# Substitutions in a nanobody designed against a Novosphingobium peptidase domain

The target was the Peptidase S24/S26A/S26B/S26C domain-containing protein from Novosphingobium resinovorum.

Target sequence: MGPGTNIDDYVEEGTYKFDPDMLSRLTRAPHEKLFVARGDGDSMFPTLMNDDTVVIDTTQRVVNLRDRIWACSIHGAGAIKRLRPAADGKVEIISDNPAVKDDLVDATDIHIVGRVIWLGRRV

Starting nanobody, numbered sequentially rather than by an antibody scheme: EVQLVESGGGLVQPGGSLRLSCAASGRTFRNLKYGWFRQAPGKGRELVASILAILNATYYPDSVEGRFTISRDNAKRMVYLQMNSLRAEDTAVYYCAAADIDGDIEDADYWGQGTQVTVSS

Predicted starting complex, target first:
Amino acid sequence: MGPGTNIDDYVEEGTYKFDPDMLSRLTRAPHEKLFVARGDGDSMFPTLMNDDTVVIDTTQRVVNLRDRIWACSIHGAGAIKRLRPAADGKVEIISDNPAVKDDLVDATDIHIVGRVIWLGRRV
Amino acid sequence: EVQLVESGGGLVQPGGSLRLSCAASGRTFRNLKYGWFRQAPGKGRELVASILAILNATYYPDSVEGRFTISRDNAKRMVYLQMNSLRAEDTAVYYCAAADIDGDIEDADYWGQGTQVTVSS
Repeated sequence: MGPGTNIDDYVEEGTYKFDPDMLSRLTRAPHEKLFVARGDGDSMFPTLMNDDTVVIDTTQRVVNLRDRIWACSIHGAGAIKRLRPAADGKVEIISDNPAVKDDLVDATDIHIVGRVIWLGRRV
Repeated sequence: EVQLVESGGGLVQPGGSLRLSCAASGRTFRNLKYGWFRQAPGKGRELVASILAILNATYYPDSVEGRFTISRDNAKRMVYLQMNSLRAEDTAVYYCAAADIDGDIEDADYWGQGTQVTVSS
């Protein structure tokens, strides 16, 4: 990895297996629509930390509940962020880390990949 | 527009391993969903691994979970399928596929030509 390595571009290639009963309590989505990723960066600290496991439900792509956590592409870069609809066709990008400023983007500059429905942490 | 070229297929003994490669060229590598599909003779095409490249998020069906691993290399613009503990029922033509970030991999817009994997004694 070079300088300024984006943790979004580096993911452990192992397989992740979840209890199907647990998944069915979280969502009605078919399992092929549920994706597993690792948490990255510090913008969602302390809600999301490095090495956290996240489950993304890609059947939920409409930001219809405020302050939920979404997997998205913002200006072509992958991110996991808390989102809030805003006036004038805009979306607030909320970073849970208070050292990271919130942002406001046009809805056309963000693509919603799915909703984060589960976070897991090894302690 | 995205072009996909698979390689790495071949004949392998049961319990063996193969690594399939998919070279992706065209507009952007990071904003796509990639999947590996397989089609055995007389069967429909089935998804065996998918990855949301933007976040390196993965999915595997139960039939291959723990044996197959999808991965990517941004620098080389490659998508891989590592297949371990191969069984006779894994014999199929394997296809690399891609969809735009807003699409579903099950309805992929871009497909490779396929590479044959044969698992036999």

Every structure here was computed, and every statement about binding is a prediction from a modeled interface, not a measurement.

## Trial 1: N31F

N31F was predicted to bind far worse than the template, meaning the best design so far, here the starting nanobody. The binder's Asn31, in CDR1, had only grazed Gly76 in a target loop, and the variant had no reliable pose. A bulky ring may not fit at this edge.

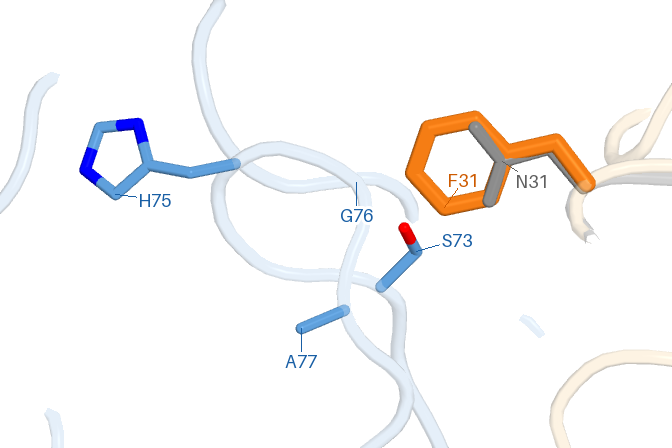
N31F laid onto the template's pose near target Ser73, His75, Gly76 and Ala77, with the old side chain gray, the new one orange and target residues blue. In every panel, a dashed line is a polar contact in that particular model; the description keeps to bonds found in a majority of the models.

## Trial 2: I54R

I54R was expected to be a much weaker binder. Ile54 in CDR2 had rested on target Ala77 and Gly78, whereas the arginine variant could not be placed with confidence. These small, uncharged residues probably make a poor seat for a long, charged side chain.

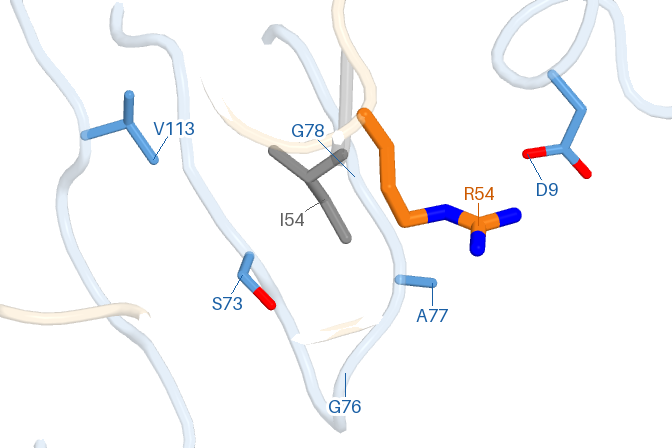
I54R laid onto the template's pose, with target Ser73, Ala77, Gly78 and Val113.

## Trial 3: I51A

I51A was predicted to destabilize the complex severely, leaving no dependable pose. Binder Ile51 had only brushed target Phe35, too little to explain the loss. This position usually faces the nanobody core, so shortening it may have loosened CDR2.

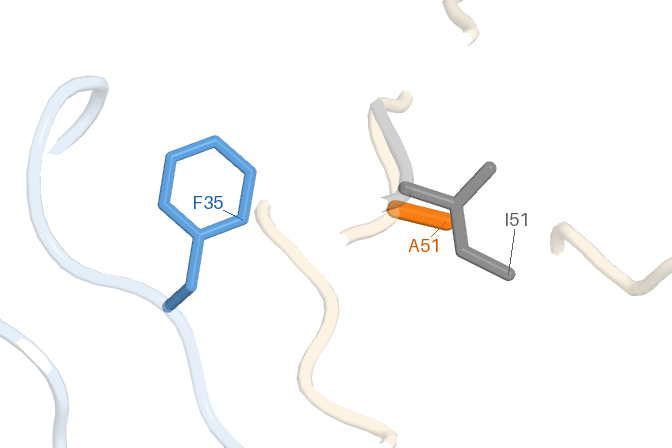
I51A laid onto the template's pose beside target Phe35.

## Trial 4: S50M+A57V

Together, S50M+A57V were predicted to bind far worse. In CDR2, Ser50 had lain against target Phe35 and Ala57 against target Ala37. With both enlarged, no convincing pose emerged. Crowding against this target strand was plausible, but the trial could not assign it to either substitution.

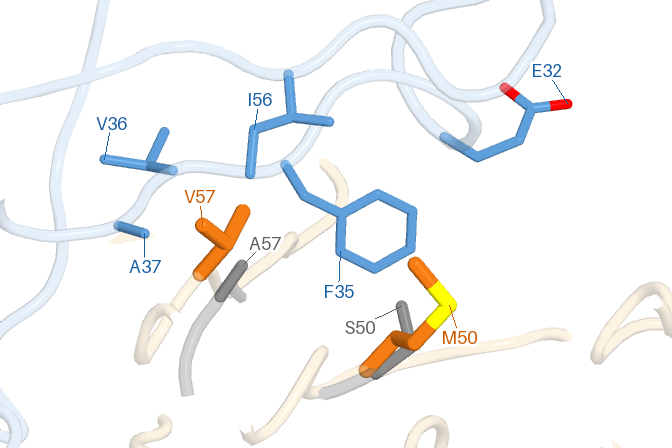
S50M+A57V laid onto the template's pose, with target Glu32, Phe35, Val36 and Ala37.

## Trial 5: I54F+D104G

I54F+D104G was expected to give a weaker binder. Binder Phe54 kept contact with target Gly78 but exchanged Ala77 for Val113. In CDR3, glycine removed Asp104's salt bridges to target Lys33 and Arg61. The pose shifted, binder Asp102 paired with target Arg61, and framework Tyr60 left target Thr15. Either altered packing or lost charge pairing could have been responsible.

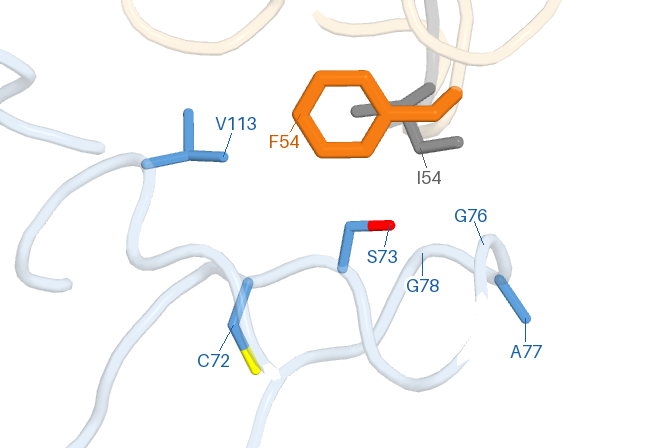
I54F near target Ala77, Gly78 and Val113.

## Trial 6: Y59I

The Y59I variant was predicted to bind much worse and had no trustworthy pose. Tyr59 in CDR2 had spanned the target's helical His31 and Glu32 and the strand residue Phe35. Isoleucine, shorter and branched, probably could not replace that broad aromatic surface.

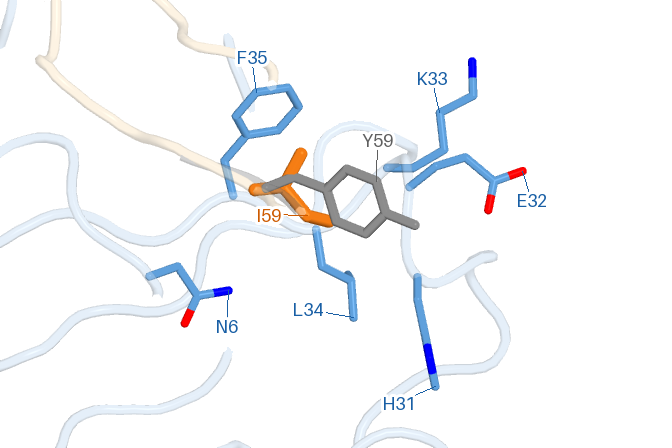
Y59I with target His31, Glu32 and Phe35.

## Trial 7: N56A

N56A was predicted to bind about as well as the template, and was not kept. Asn56 in CDR2 had skimmed target Asp8, Val36 and Ala37, while alanine skimmed only Val36. The pose moved and binder Tyr60 lost target Thr15. The asparagine's amide apparently contributed little.

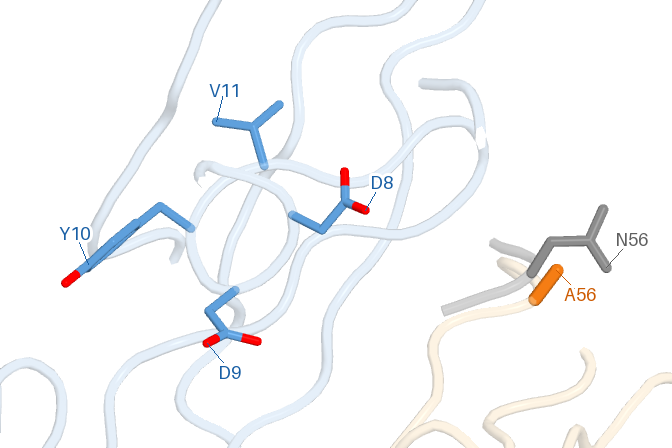
N56A near target Asp8, Asp9, Tyr10 and Val11.

## Trial 8: T58S

T58S was predicted to stabilize the complex and became the template. Serine preserved this CDR2 position's backbone-to-backbone hydrogen bond with target Val36, a bond that needs no particular side chain. As the pose shifted, binder Lys33 moved away from the similarly charged target Arg61, although binder Glu106 lost its salt bridge to target Lys33. Removing a methyl group may have let the binder settle more comfortably against the strand.

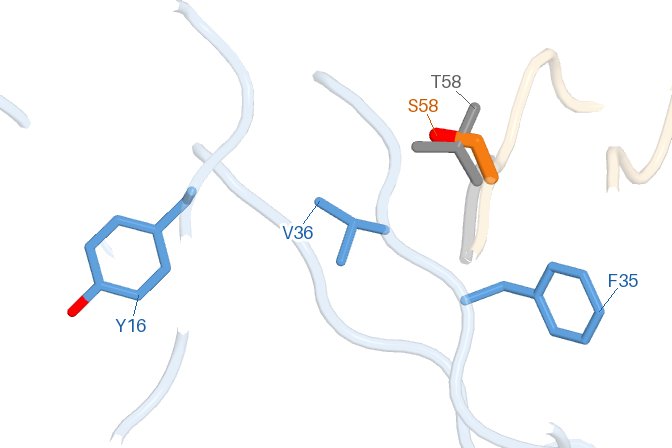
T58S with target Tyr16, Phe35 and Val36.

## Trial 9: I54A

On the new template, I54A was expected to weaken binding. Binder Ile54 had covered target Ser73, Ala77 and Gly78, but alanine hardly reached Gly78. Binder Ala57 also lost target Phe35, and the Lys33 repulsion with target Arg61 returned. A hydrogen bond from binder Asn31 to target Ser73 and a salt bridge from binder Asp104 to target Arg61 appeared, but seemingly could not make up for the lost packing.

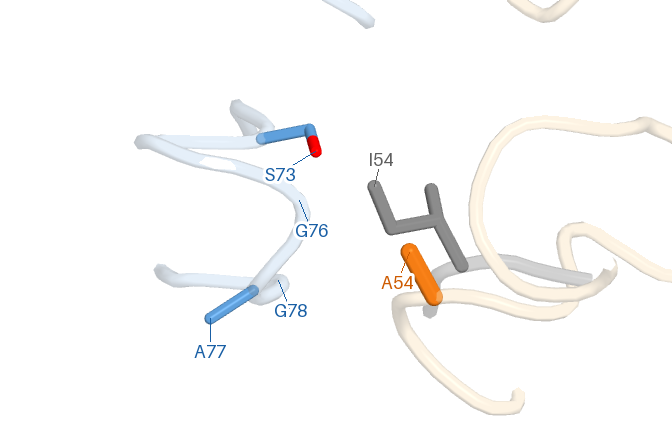
I54A beside target Ser73, Ala77 and Gly78.

## Trial 10: Y34M

Y34M was predicted to bind worse. Neither side chain at this CDR1 position made lasting contact with the target, so the effect was presumably indirect. Binder Glu106 regained its salt bridge to target Lys33, but binder Lys33 again approached target Arg61, and binder Ala57 came off target Phe35.

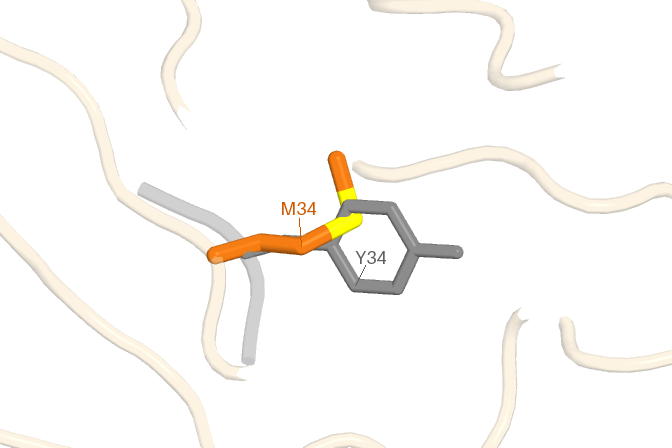
Y34M, with no target residue close enough to draw.

## Trial 11: L55Y+D102E

L55Y+D102E was predicted to destabilize the complex greatly. In CDR2, Tyr55 retained leucine's contacts with target Ala71, Gly78, Ala79 and Val113, and added hydrogen bonds to the backbone of Cys72 and Ala79. In CDR3, Glu102 lost aspartate's hydrogen bond to target His111 and made one through its backbone to target Arg61. Binder Lys33 neared that arginine, and binder Ala57 left target Phe35. The contacts did not readily explain so large a loss, and neither substitution was tested alone.

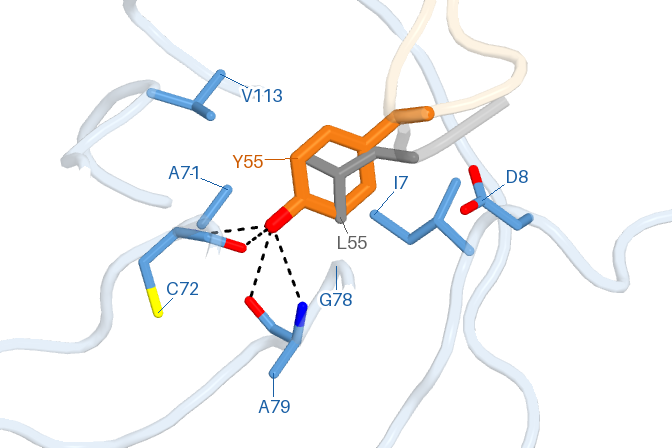
L55Y among target Ala71, Cys72, Gly78, Ala79 and Val113.

## Trial 12: I54Y

I54Y was expected to be a far weaker binder. The binder's isoleucine had fitted against target Ser73, Ala77 and Gly78, but tyrosine yielded no credible pose. Alongside the arginine, alanine and paired phenylalanine results, this suggested a site suited to a medium-sized aliphatic side chain.

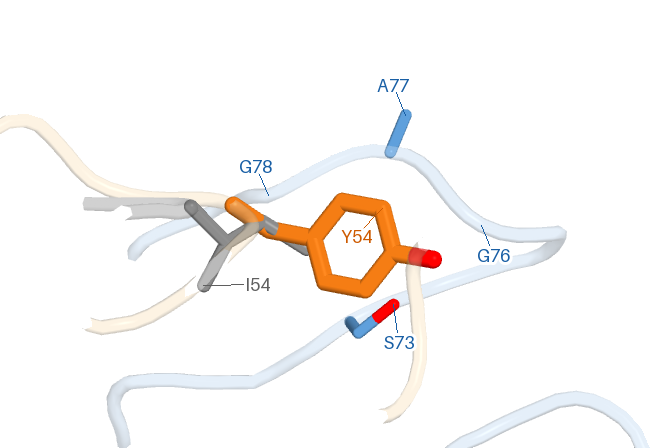
I54Y with target Ser73, Gly76, Ala77 and Gly78.

## Trial 13: S50M+D102S

S50M+D102S left predicted binding essentially unchanged, so the template stayed. Binder Met50 reached target Glu32 as well as Phe35, while Ser102 gave up the hydrogen bond to target His111 and only grazed Lys33 and Arg61. In the shifted pose, binder Ala57 and Ile101 lost target Phe35 and His111, respectively, and the Lys33 residues of the two chains drew close. Gains and losses may have canceled. Methionine could evidently be accommodated here, which cast suspicion on A57V in trial 4 without proving it responsible.

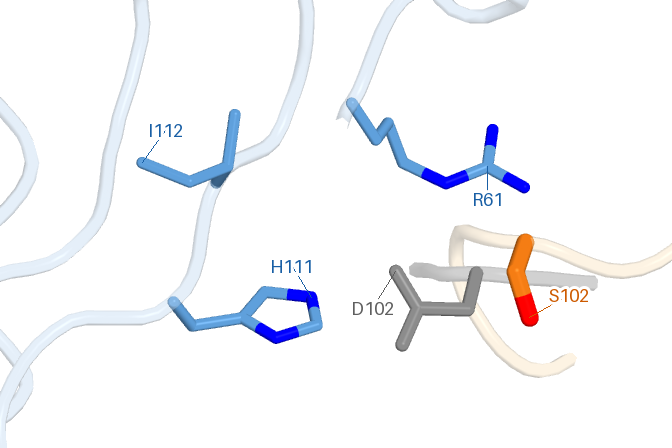
D102S near target Arg61, His111 and Ile112.

## Trial 14: D104R

With D104R, the nanobody was predicted to bind far worse. The binder's Asp104 had formed a salt bridge with target Lys33. Arginine put a positive charge beside that lysine, and the pose shifted. Turning attraction into repulsion was the likely cause.

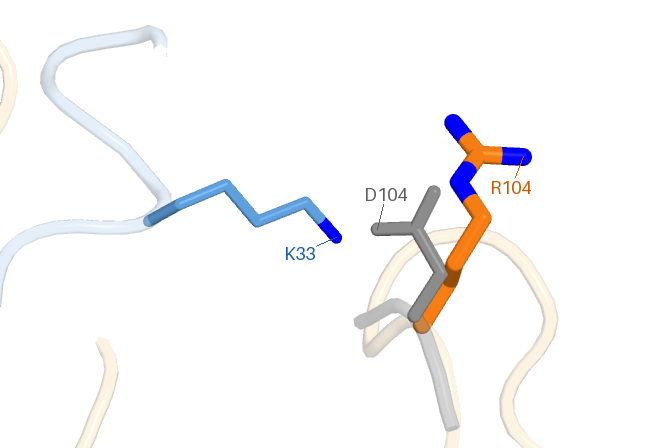
D104R beside target Lys33.

## Trial 15: A53V

A53V was expected to be a stronger binder and was carried forward. Neither alanine nor valine at this CDR2 position steadily touched the target. The pose shifted and binder Ala57 lost target Phe35, so the contacts did not explain the gain. Valine may have helped shape the loop that presents Ile54 and Leu55.

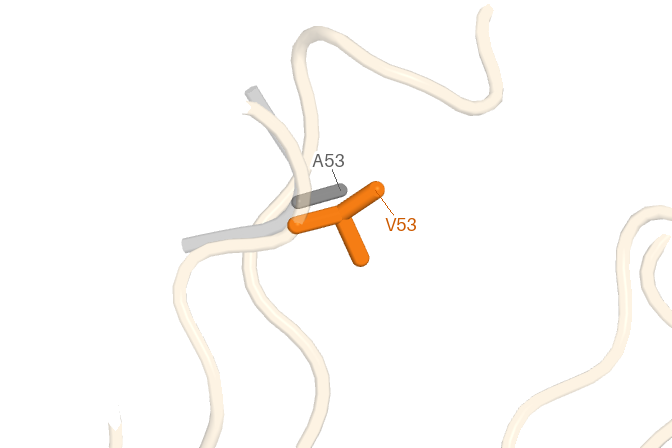
A53V, with no target residue near enough to show.

## Trial 16: G103A

G103A was predicted neither to stabilize nor to destabilize the complex appreciably, and was not adopted. Gly103 in CDR3 had just reached target Lys33, and alanine made no persistent contact. The loop seemed to tolerate an extra methyl group without benefiting.

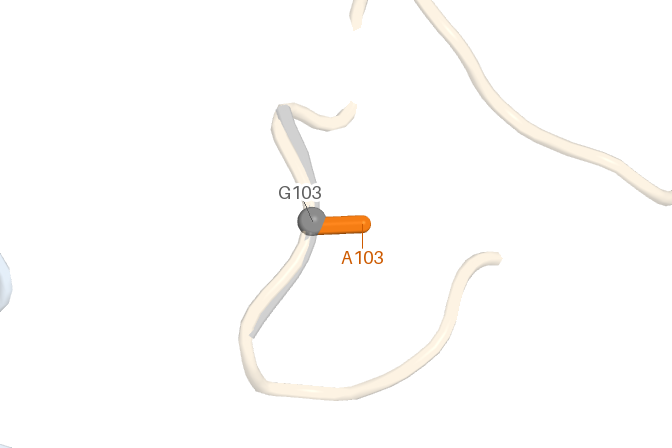
G103A, with no target residue within drawing range.

## Trial 17: Y34M+A99I

Y34M+A99I was predicted to bind better and became the template. Neither position 34 in CDR1 nor position 99 in CDR3 held a steady target contact, before or after. Because Y34M alone had been unfavorable on an earlier template, the gain may have come from Ile99 or from the combination, perhaps through packing within the nanobody. A99I was never tested separately.

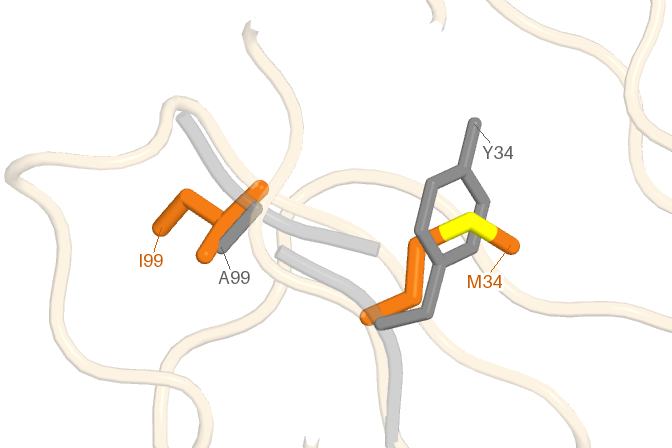
Y34M+A99I, with no target residue close enough to appear.

## What the predictions favor for this target

The best design carried Y34M, A53V, T58S and A99I. It had a confidently modeled interface and was predicted to bind far better than the starting nanobody.

Final sequence: EVQLVESGGGLVQPGGSLRLSCAASGRTFRNLKMGWFRQAPGKGRELVASILVILNASYYPDSVEGRFTISRDNAKRMVYLQMNSLRAEDTAVYYCAAIDIDGDIEDADYWGQGTQVTVSS

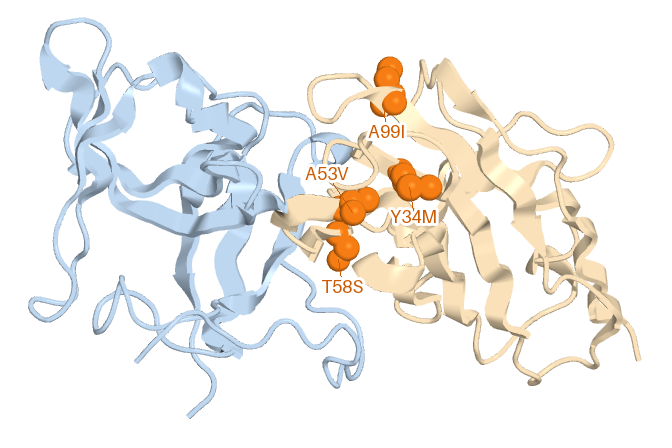
The final complex, with the target pale blue, the binder pale orange and side chains that differ from the start as orange spheres.

The predictions favor an interface carried mainly by CDR2. Target Phe35 was covered by binder Lys33, Leu52 and Tyr59, with the tyrosine's ring also reaching His31 and Glu32. At binder position 58, serine was preferred to threonine, keeping the backbone hydrogen bond to target Val36. Beside it, a small Ala57 sat on target Ala37. Medium-sized aliphatic side chains suited the neighboring patch, with binder Ile54 on target Ala77 and Gly78, Leu55 on Ala71, Gly78 and Val113, and Ile101 on Val113.

Around this core, the models favor acidic CDR3 residues near the target's Lys33 and Arg61. In the final design, binder Asp102 paired with target Arg61 and hydrogen-bonded to His111, although Asp104's salt bridge was no longer evident. The framework added Tyr60 against target Thr15 and a salt bridge from Arg72 to target Asp8.

The predictions argue against a bulky ring at binder position 31, shortening Ile51, replacing Tyr59 with isoleucine, placing a positive charge at 104, or making position 54 tiny, aromatic or charged. They favor preserving the contacting side chains while exploring modest hydrophobic changes behind them, as at 53 and, together, 34 and 99.